Q: The target is proteasome assembly chaperone 3 from Agaricomycetes, with this sequence: MLTQRQSSKVINGVKTEVVIQPFADRLLILITQMGKVGNLIQASIPQTAPLLAQPPLDQGEPNASTLPPPPPSIQLTPLLGSTPSDHLRTLYALYVSQVATIVWIAEAVGSMDERRRSVIVGLALKKSGEEDQGLSEAERGTFHQVMDMVGDLVKGKF

The starting design is a 79-residue minibinder: SLEIAAAYGLIISVVLYSDVKDPKLKQEAKEYIEKFSRILGLSLEEAFNDMLDMDLSDKMRNAVYSTGKDIGIKVKGEN

The two are predicted to dock like this:
């Protein structure tokens, strides 16, 4: 049966949990900094869409462009929650797209028959002030640390 | 926490039920709906009505209505 995986880390003083819960035909990935339900967004792509992969750059440059670029064909389907600003809409789309891409690349390496399941991402991120302007350094730092957590969870023991 | 994971799990189980065509997968999704409702301490009717109070997308709201009708749950706004 499907095995839940999770990890926890303090990022900028905030306890951050990432949980992966597989289901029969899709994956749930929760990224929470709060004890309440936030947003839920599903990512999918056609099975024929190319993953425009750069190899994961965990070797050599772990902090720069280490993340595989999300393919432009990703379809995002909001299921729960609203994004009342363009900033939040952009930030959440980046989170979901990046998480899904990491998952699909890891699936492609570890499994020959289970490709490109829909990835549903739950986001409950703590508001770190009134960030109504472009992506702050704190937001970038949190984003990359969360993606490191996701990467570690999905590629650990495949 | 367990309650947060169960709330997300419930919502996703409804999405699965609504999206899949295979009766075996629908039954599995229904069992998850029941499991997560139980973890939340809610009847199925309470769980579905609580979901309808959330800020659901139109697609998700339709999935809740259709799934509830299909498994015999009376949801608010439907008599």

What does the site look like?

A: The target's strands present a hydrophobic surface that includes Leu28, Leu30, Leu40, Leu79, Leu80 and Ile120. Its loops add Phe23, Val37 and the charged Asp25 and Arg26. The binder meets this site with helix 1, parts of helices 2 and 4, and a loop. All structures here are modeled, so every binding effect is a prediction rather than a measurement.

Q: Take the best design so far as the incumbent, beginning with the start. Would D19Q hurt how it sticks to the target?

A: Yes, it's predicted to hurt. Asp19, on binder helix 1, forms a salt bridge with the target's Arg26. The variant cannot be placed reliably, but glutamine is neutral, so the lost charge pairing is a likely cause.

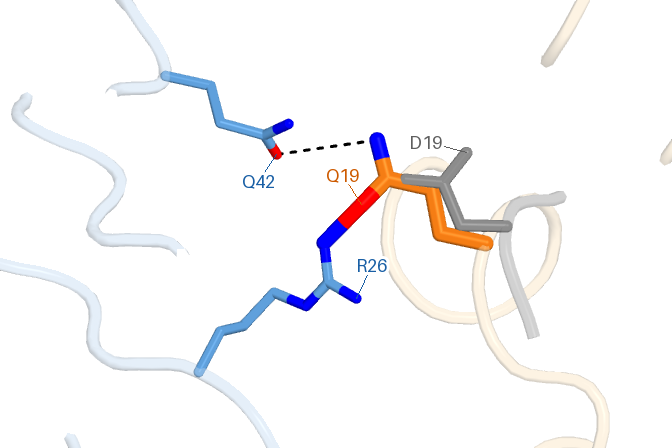
D19Q near target Arg26 and Gln42, with the old side chain gray, the new one orange and target residues blue. Only one of the repeated predictions is pictured each time, with dashes for its possible hydrogen bonds; the text goes by what most predictions agree on, which may be fewer bonds.

Q: What's the binding verdict on Y8Q?

A: Unfavorable: weaker predicted binding. Tyr8, on binder helix 1, rests against target Leu30, Val37, Leu40 and Gly122 and hydrogen-bonds to the backbone of Gly38 and Asn39. Glutamine's placement is uncertain; it can make hydrogen bonds but presumably cannot replace the ring's broad packing.

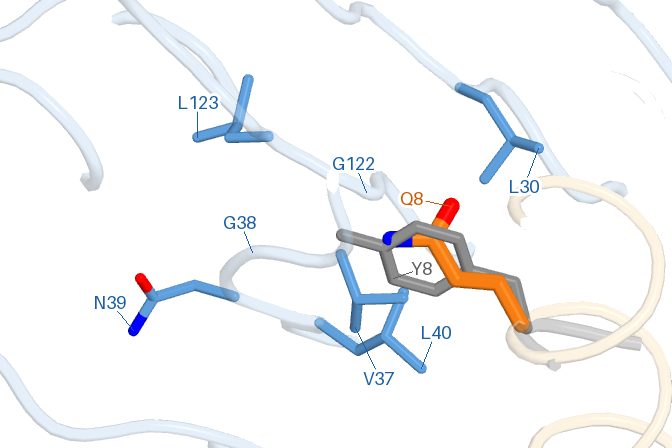
Y8Q among target Leu30, Val37, Gly38, Asn39, Leu40 and Gly122.

Q: Should F36L be considered a gain-of-binding variant?

A: No, it's expected to lose binding. Phe36, on binder helix 2, touches the target's Phe23. Leucine is smaller and not aromatic, which may matter, though there is no dependable model of this complex to show why.

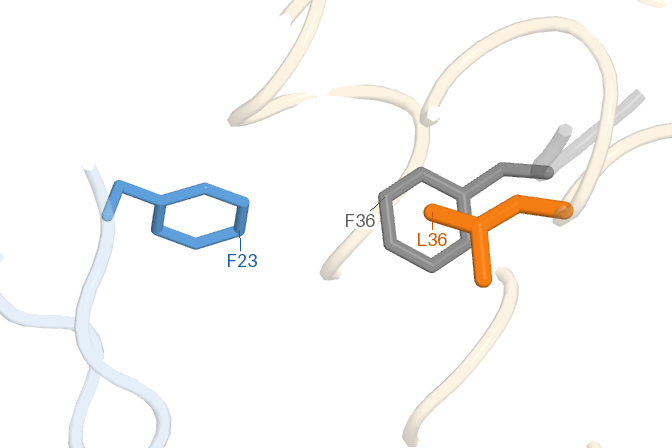
F36L beside target Phe23.

Q: Is I11V likely to gain or lose affinity?

A: Likely neither; computed affinity holds. On binder helix 1, both side chains reach the target's Leu40, so the extra carbon seems dispensable. The incumbent keeps Ile11, since ties are not carried forward.

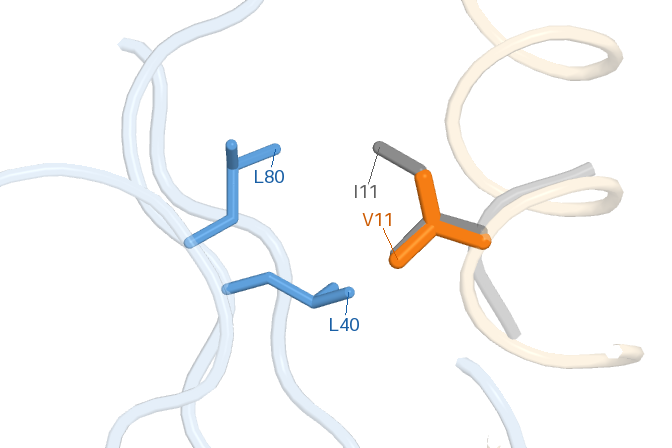
I11V with target Leu40 and Leu80.

Q: Does V20R improve complementarity at the interface?

A: No, modeled binding is about unchanged. Val20, in a binder loop, only grazes the target's Asp25. Arginine forms a salt bridge with it, while binder Phe36 loses contact with target Phe23. These changes may cancel, or the bridge may barely repay the cost of shedding water.

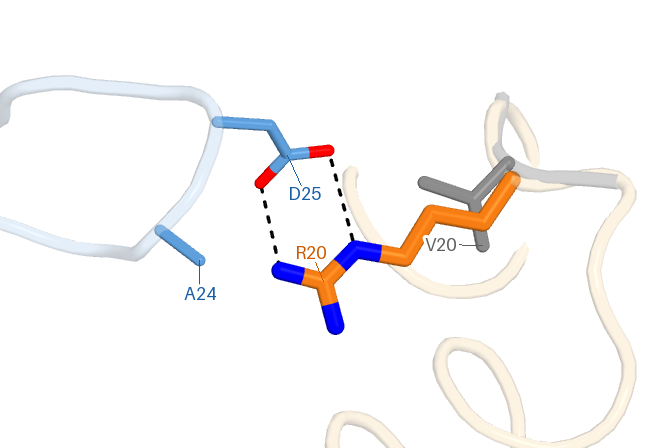
V20R near target Ala24 and Asp25.

Q: Does M54W outperform the incumbent at binding?

A: No, it's predicted to underperform. The binder's loop residue Met54 lies against target Leu80. No trustworthy arrangement emerges with tryptophan, whose rigid rings may not fit where flexible methionine does.

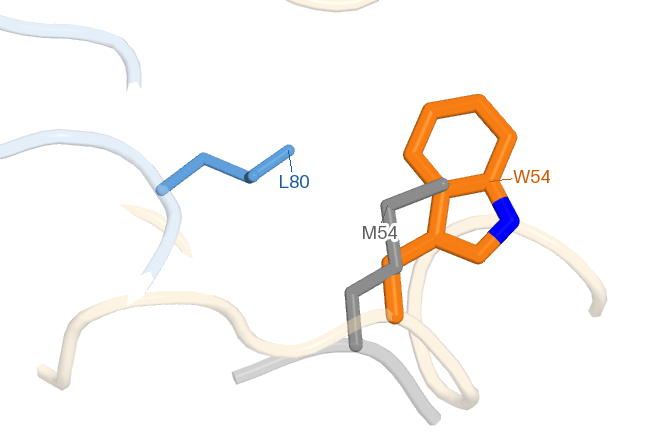
M54W beside target Leu80.

Q: Would D55H hurt the binder's hold?

A: No, the prediction shows no real effect. In the same binder loop, histidine gives up Asp55's hydrogen bond to the backbone of target Ser82. It keeps the packing and backbone-to-backbone hydrogen bond with target Gly81, suggesting that the main chain matters most here.

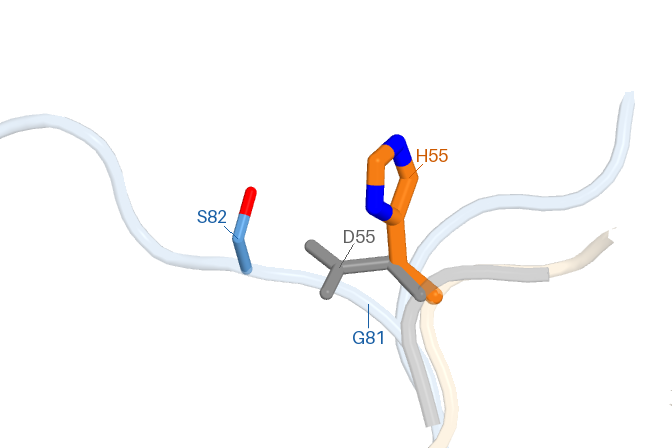
D55H with target Gly81 and Ser82.

Q: What's the verdict on M60W?

A: Unfavorable: binding is computed to weaken. Met60, on binder helix 4, leans on the target's Leu79. Tryptophan may crowd that spot, although the variant's position on the target is too uncertain to tell.

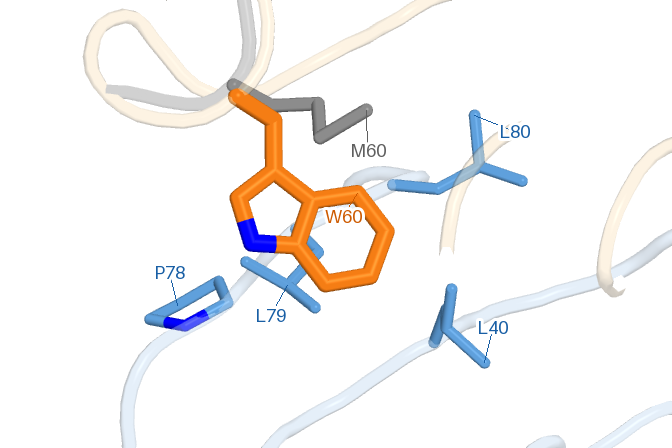
M60W laid onto the earlier design's pose, near target Leu40, Pro78, Leu79 and Leu80.

Q: Does L16I count as a gain-of-binding variant?

A: Yes, it gains predicted binding and becomes the incumbent. On binder helix 1, isoleucine meets target Phe23 and Arg26 just as leucine does. Binder Tyr8 loses its contacts with target Asn39 and Gly122, and binder Ile12 leaves target Leu40. The contacts don't explain the gain; isoleucine's different branching may simply fit better.

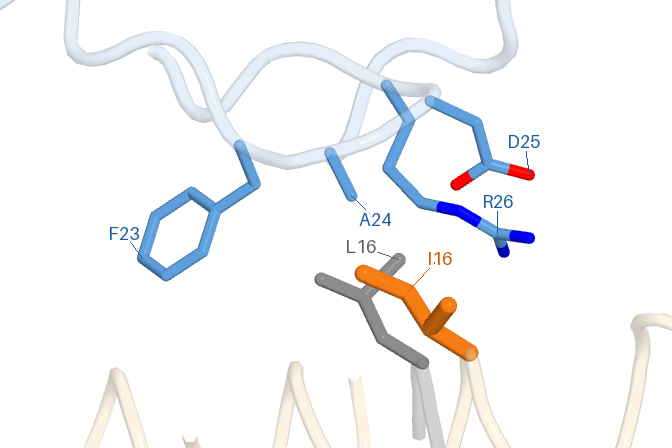
L16I beside target Phe23, Ala24, Asp25 and Arg26.

Q: Assess whether A7K/V15F is likely to gain or lose affinity.

A: Likely to gain, by a large predicted margin, and both edits join the incumbent. On binder helix 1, Ala7 has no lasting target contact, whereas lysine lies against target Val37, plausibly through its hydrocarbon stem. Phenylalanine keeps Val15's contact with target Leu79 and offers more hydrophobic surface.

Elsewhere, binder Ile12 and Tyr32 pick up target Leu40 and Phe23, respectively, and binder Ser57 adds a hydrogen bond to the backbone of target Leu79. Binder Asp19 and Lys59 lose packing against target Arg26 and Thr77. Because the edits come together, neither can take the credit alone.

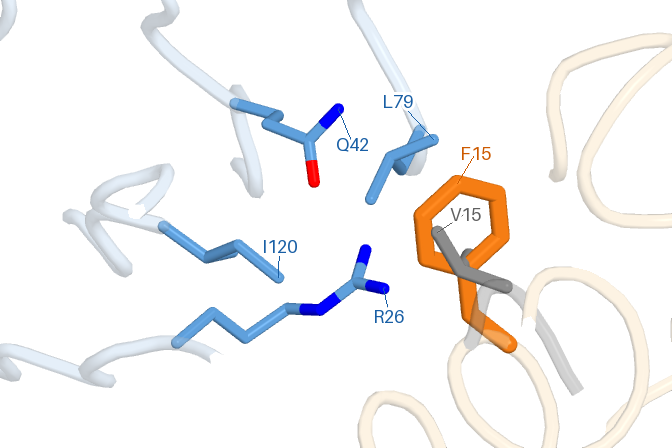
V15F among target Arg26, Gln42, Leu79 and Ile120.

Q: On this new background, does M54W outperform the incumbent?

A: No, it's expected to underperform by a wide margin. Tryptophan retains the binder loop's contact with target Leu80, and binder Leu56 joins in. However, binder Ile4 and Ile11 lose target Val37 and Leu40, respectively. The added bulk may disturb how helix 1 sits.

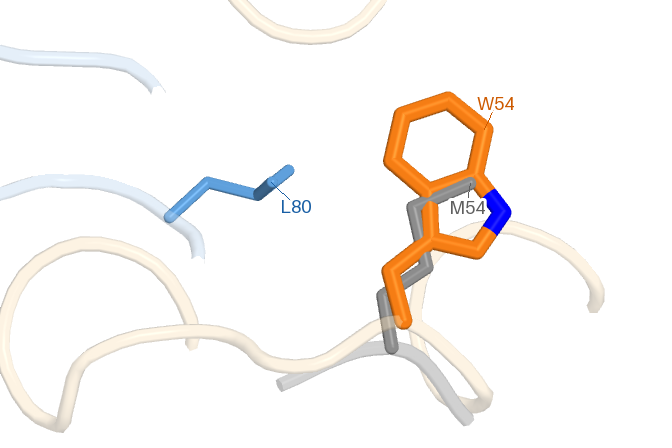
M54W next to target Leu80.

Q: Would K59M hurt binding?

A: Yes, it's predicted to hurt. Lys59, on binder helix 4, just brushes the target's Thr77, while methionine settles against it. That added contact doesn't account for the loss; perhaps a charged residue better suits this spot.

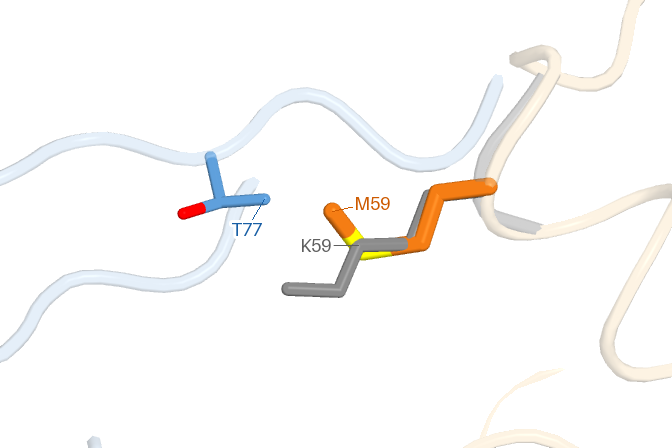
K59M beside target Thr77.

Q: What's the binding verdict on I12A?

A: Favorable: stronger computed binding, so the incumbent takes it. Ile12, on binder helix 1, touches target Phe23, Leu28, Leu40 and Ile120. Alanine keeps only Leu28, but binder Ile16 now reaches target Ile120. A small, helix-favoring residue may let the helix nestle closer.

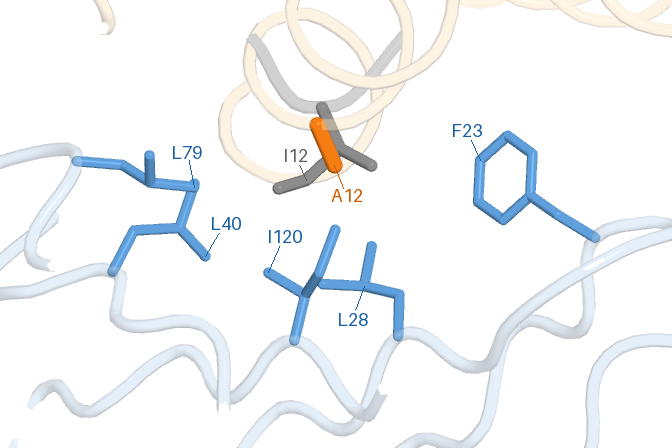
I12A among target Phe23, Leu28, Leu40, Leu79 and Ile120.

Q: Should E28W be considered a gain-of-binding variant?

A: No, it's modeled as neutral. Glu28, on binder helix 2, hardly reaches the target's Ala24. Tryptophan makes fuller contact, but alanine probably offers too little surface to reward a large ring.

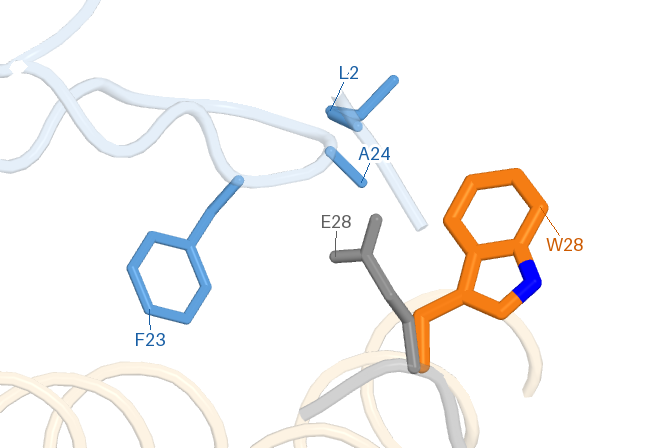
E28W near target Leu2, Phe23 and Ala24.

Q: Is E28D likely to gain or lose affinity?

A: Likely neither; predicted affinity holds. The shorter aspartate sits against target Ala24 and hydrogen-bonds to its backbone. Binder Tyr32 also gains a hydrogen bond to the backbone of target Pro22, and binder Lys59 meets target Thr77. The new bonds may merely replace ones to water. The incumbent keeps Glu28.

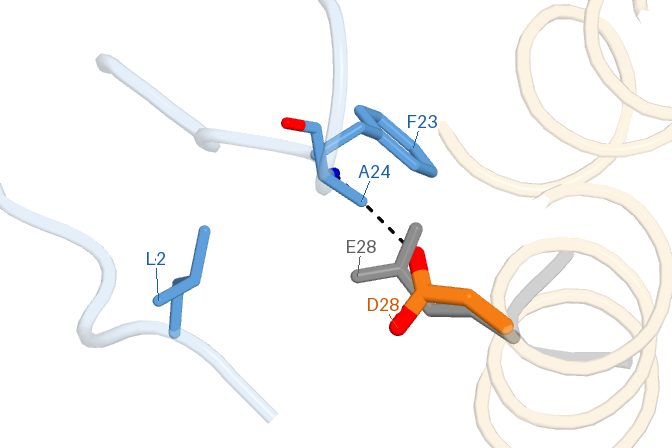
E28D near target Leu2, Phe23 and Ala24.

Q: Does Y32K improve complementarity with the target?

A: No, computed binding is essentially unchanged. Tyr32, on binder helix 2, contacts target Met1 and Phe23 and hydrogen-bonds to the backbone of Leu2. Lysine keeps only Phe23 of these and bonds to the backbone of target Pro22, apparently an even trade.

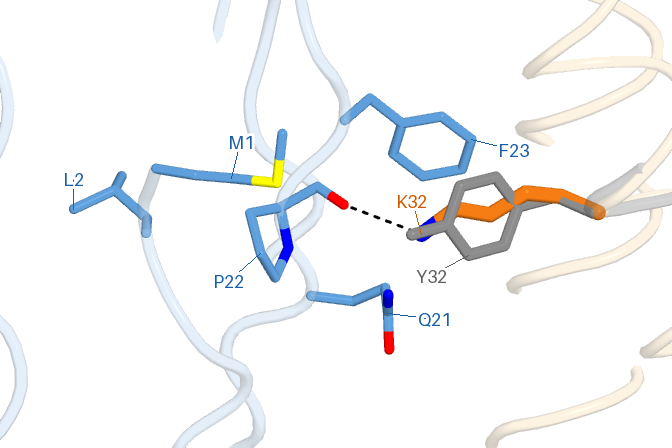
Y32K with target Met1, Leu2, Pro22 and Phe23.

Q: Does Y32Q outperform the incumbent?

A: No, they're predicted to perform alike. Glutamine keeps target Phe23 but loses Met1 and Leu2, while binder Lys59 gains target Thr77. Contact with the start of the target chain seems optional at this position. The incumbent retains Tyr32.

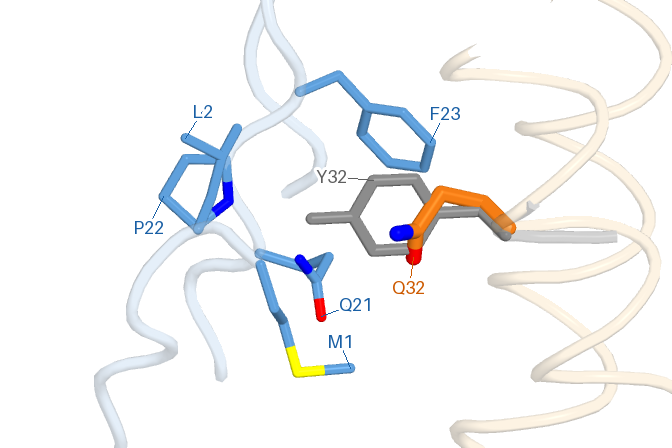
Y32Q with target Met1, Leu2, Pro22 and Phe23.

Q: Would A12L hurt how the binder sticks?

A: Yes, it's expected to hurt, so the binder keeps Ala12. Leucine adds target Phe23 and Ile120 to alanine's Leu28 contact, but binder Ile16 loses Ile120. Binder Phe36 trades target Gln21 for Phe23, binder Tyr8 adds packing with target Asn39, and binder Asp55 bonds to the backbone of target Ser82. Both leucine and isoleucine touch more than alanine yet fare worse, which suggests that bulk here props helix 1 away from its best fit.

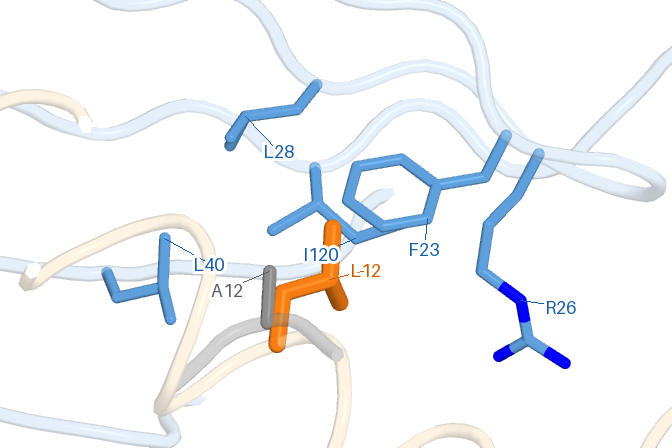
A12L among target Phe23, Arg26, Leu28, Leu40 and Ile120.

Q: Which design is best overall?

A: It is A7K/I12A/V15F/L16I, which has a confidently modeled interface and far better predicted binding than the start. Its sequence is: SLEIAAKYGLIASVFIYSDVKDPKLKQEAKEYIEKFSRILGLSLEEAFNDMLDMDLSDKMRNAVYSTGKDIGIKVKGEN

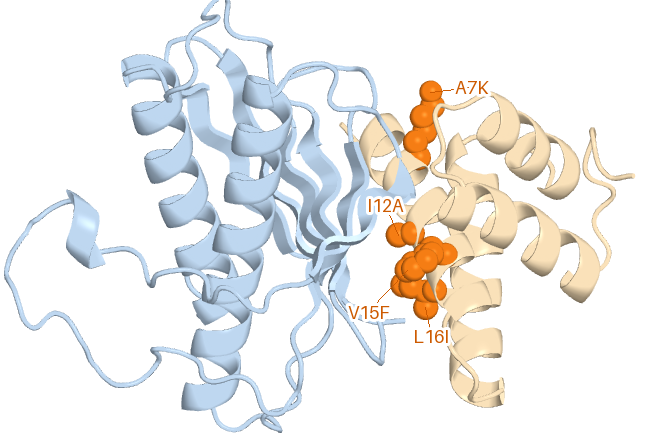
The whole final complex, with the target pale blue, the binder pale orange and side chains that differ from the start as orange spheres.

Q: What does this target want from a binder?

A: The predictions favor a helix fitted closely to the target's hydrophobic strands. On the binder, that means aromatic, hydrogen-bonding Tyr8, isoleucine or valine at 11, small Ala12, branched Ile16, and acidic Asp19 facing target Arg26. Binder Lys7 and Phe15 are favored as a pair.

Beyond that helix, they favor binder Phe36, Lys59 and flexible methionines at 54 and 60, with binder residues 55 and 57 making backbone hydrogen bonds to target Gly81 and Leu79. Binder positions 20, 28, 32 and 55 tolerate the replacements tried without a predicted gain.

The edits to avoid in the binder are glutamine at 8 or 19, leucine at 36, methionine at 59, tryptophan at 54 or 60, and a bulky side chain at 12, even when it adds contacts.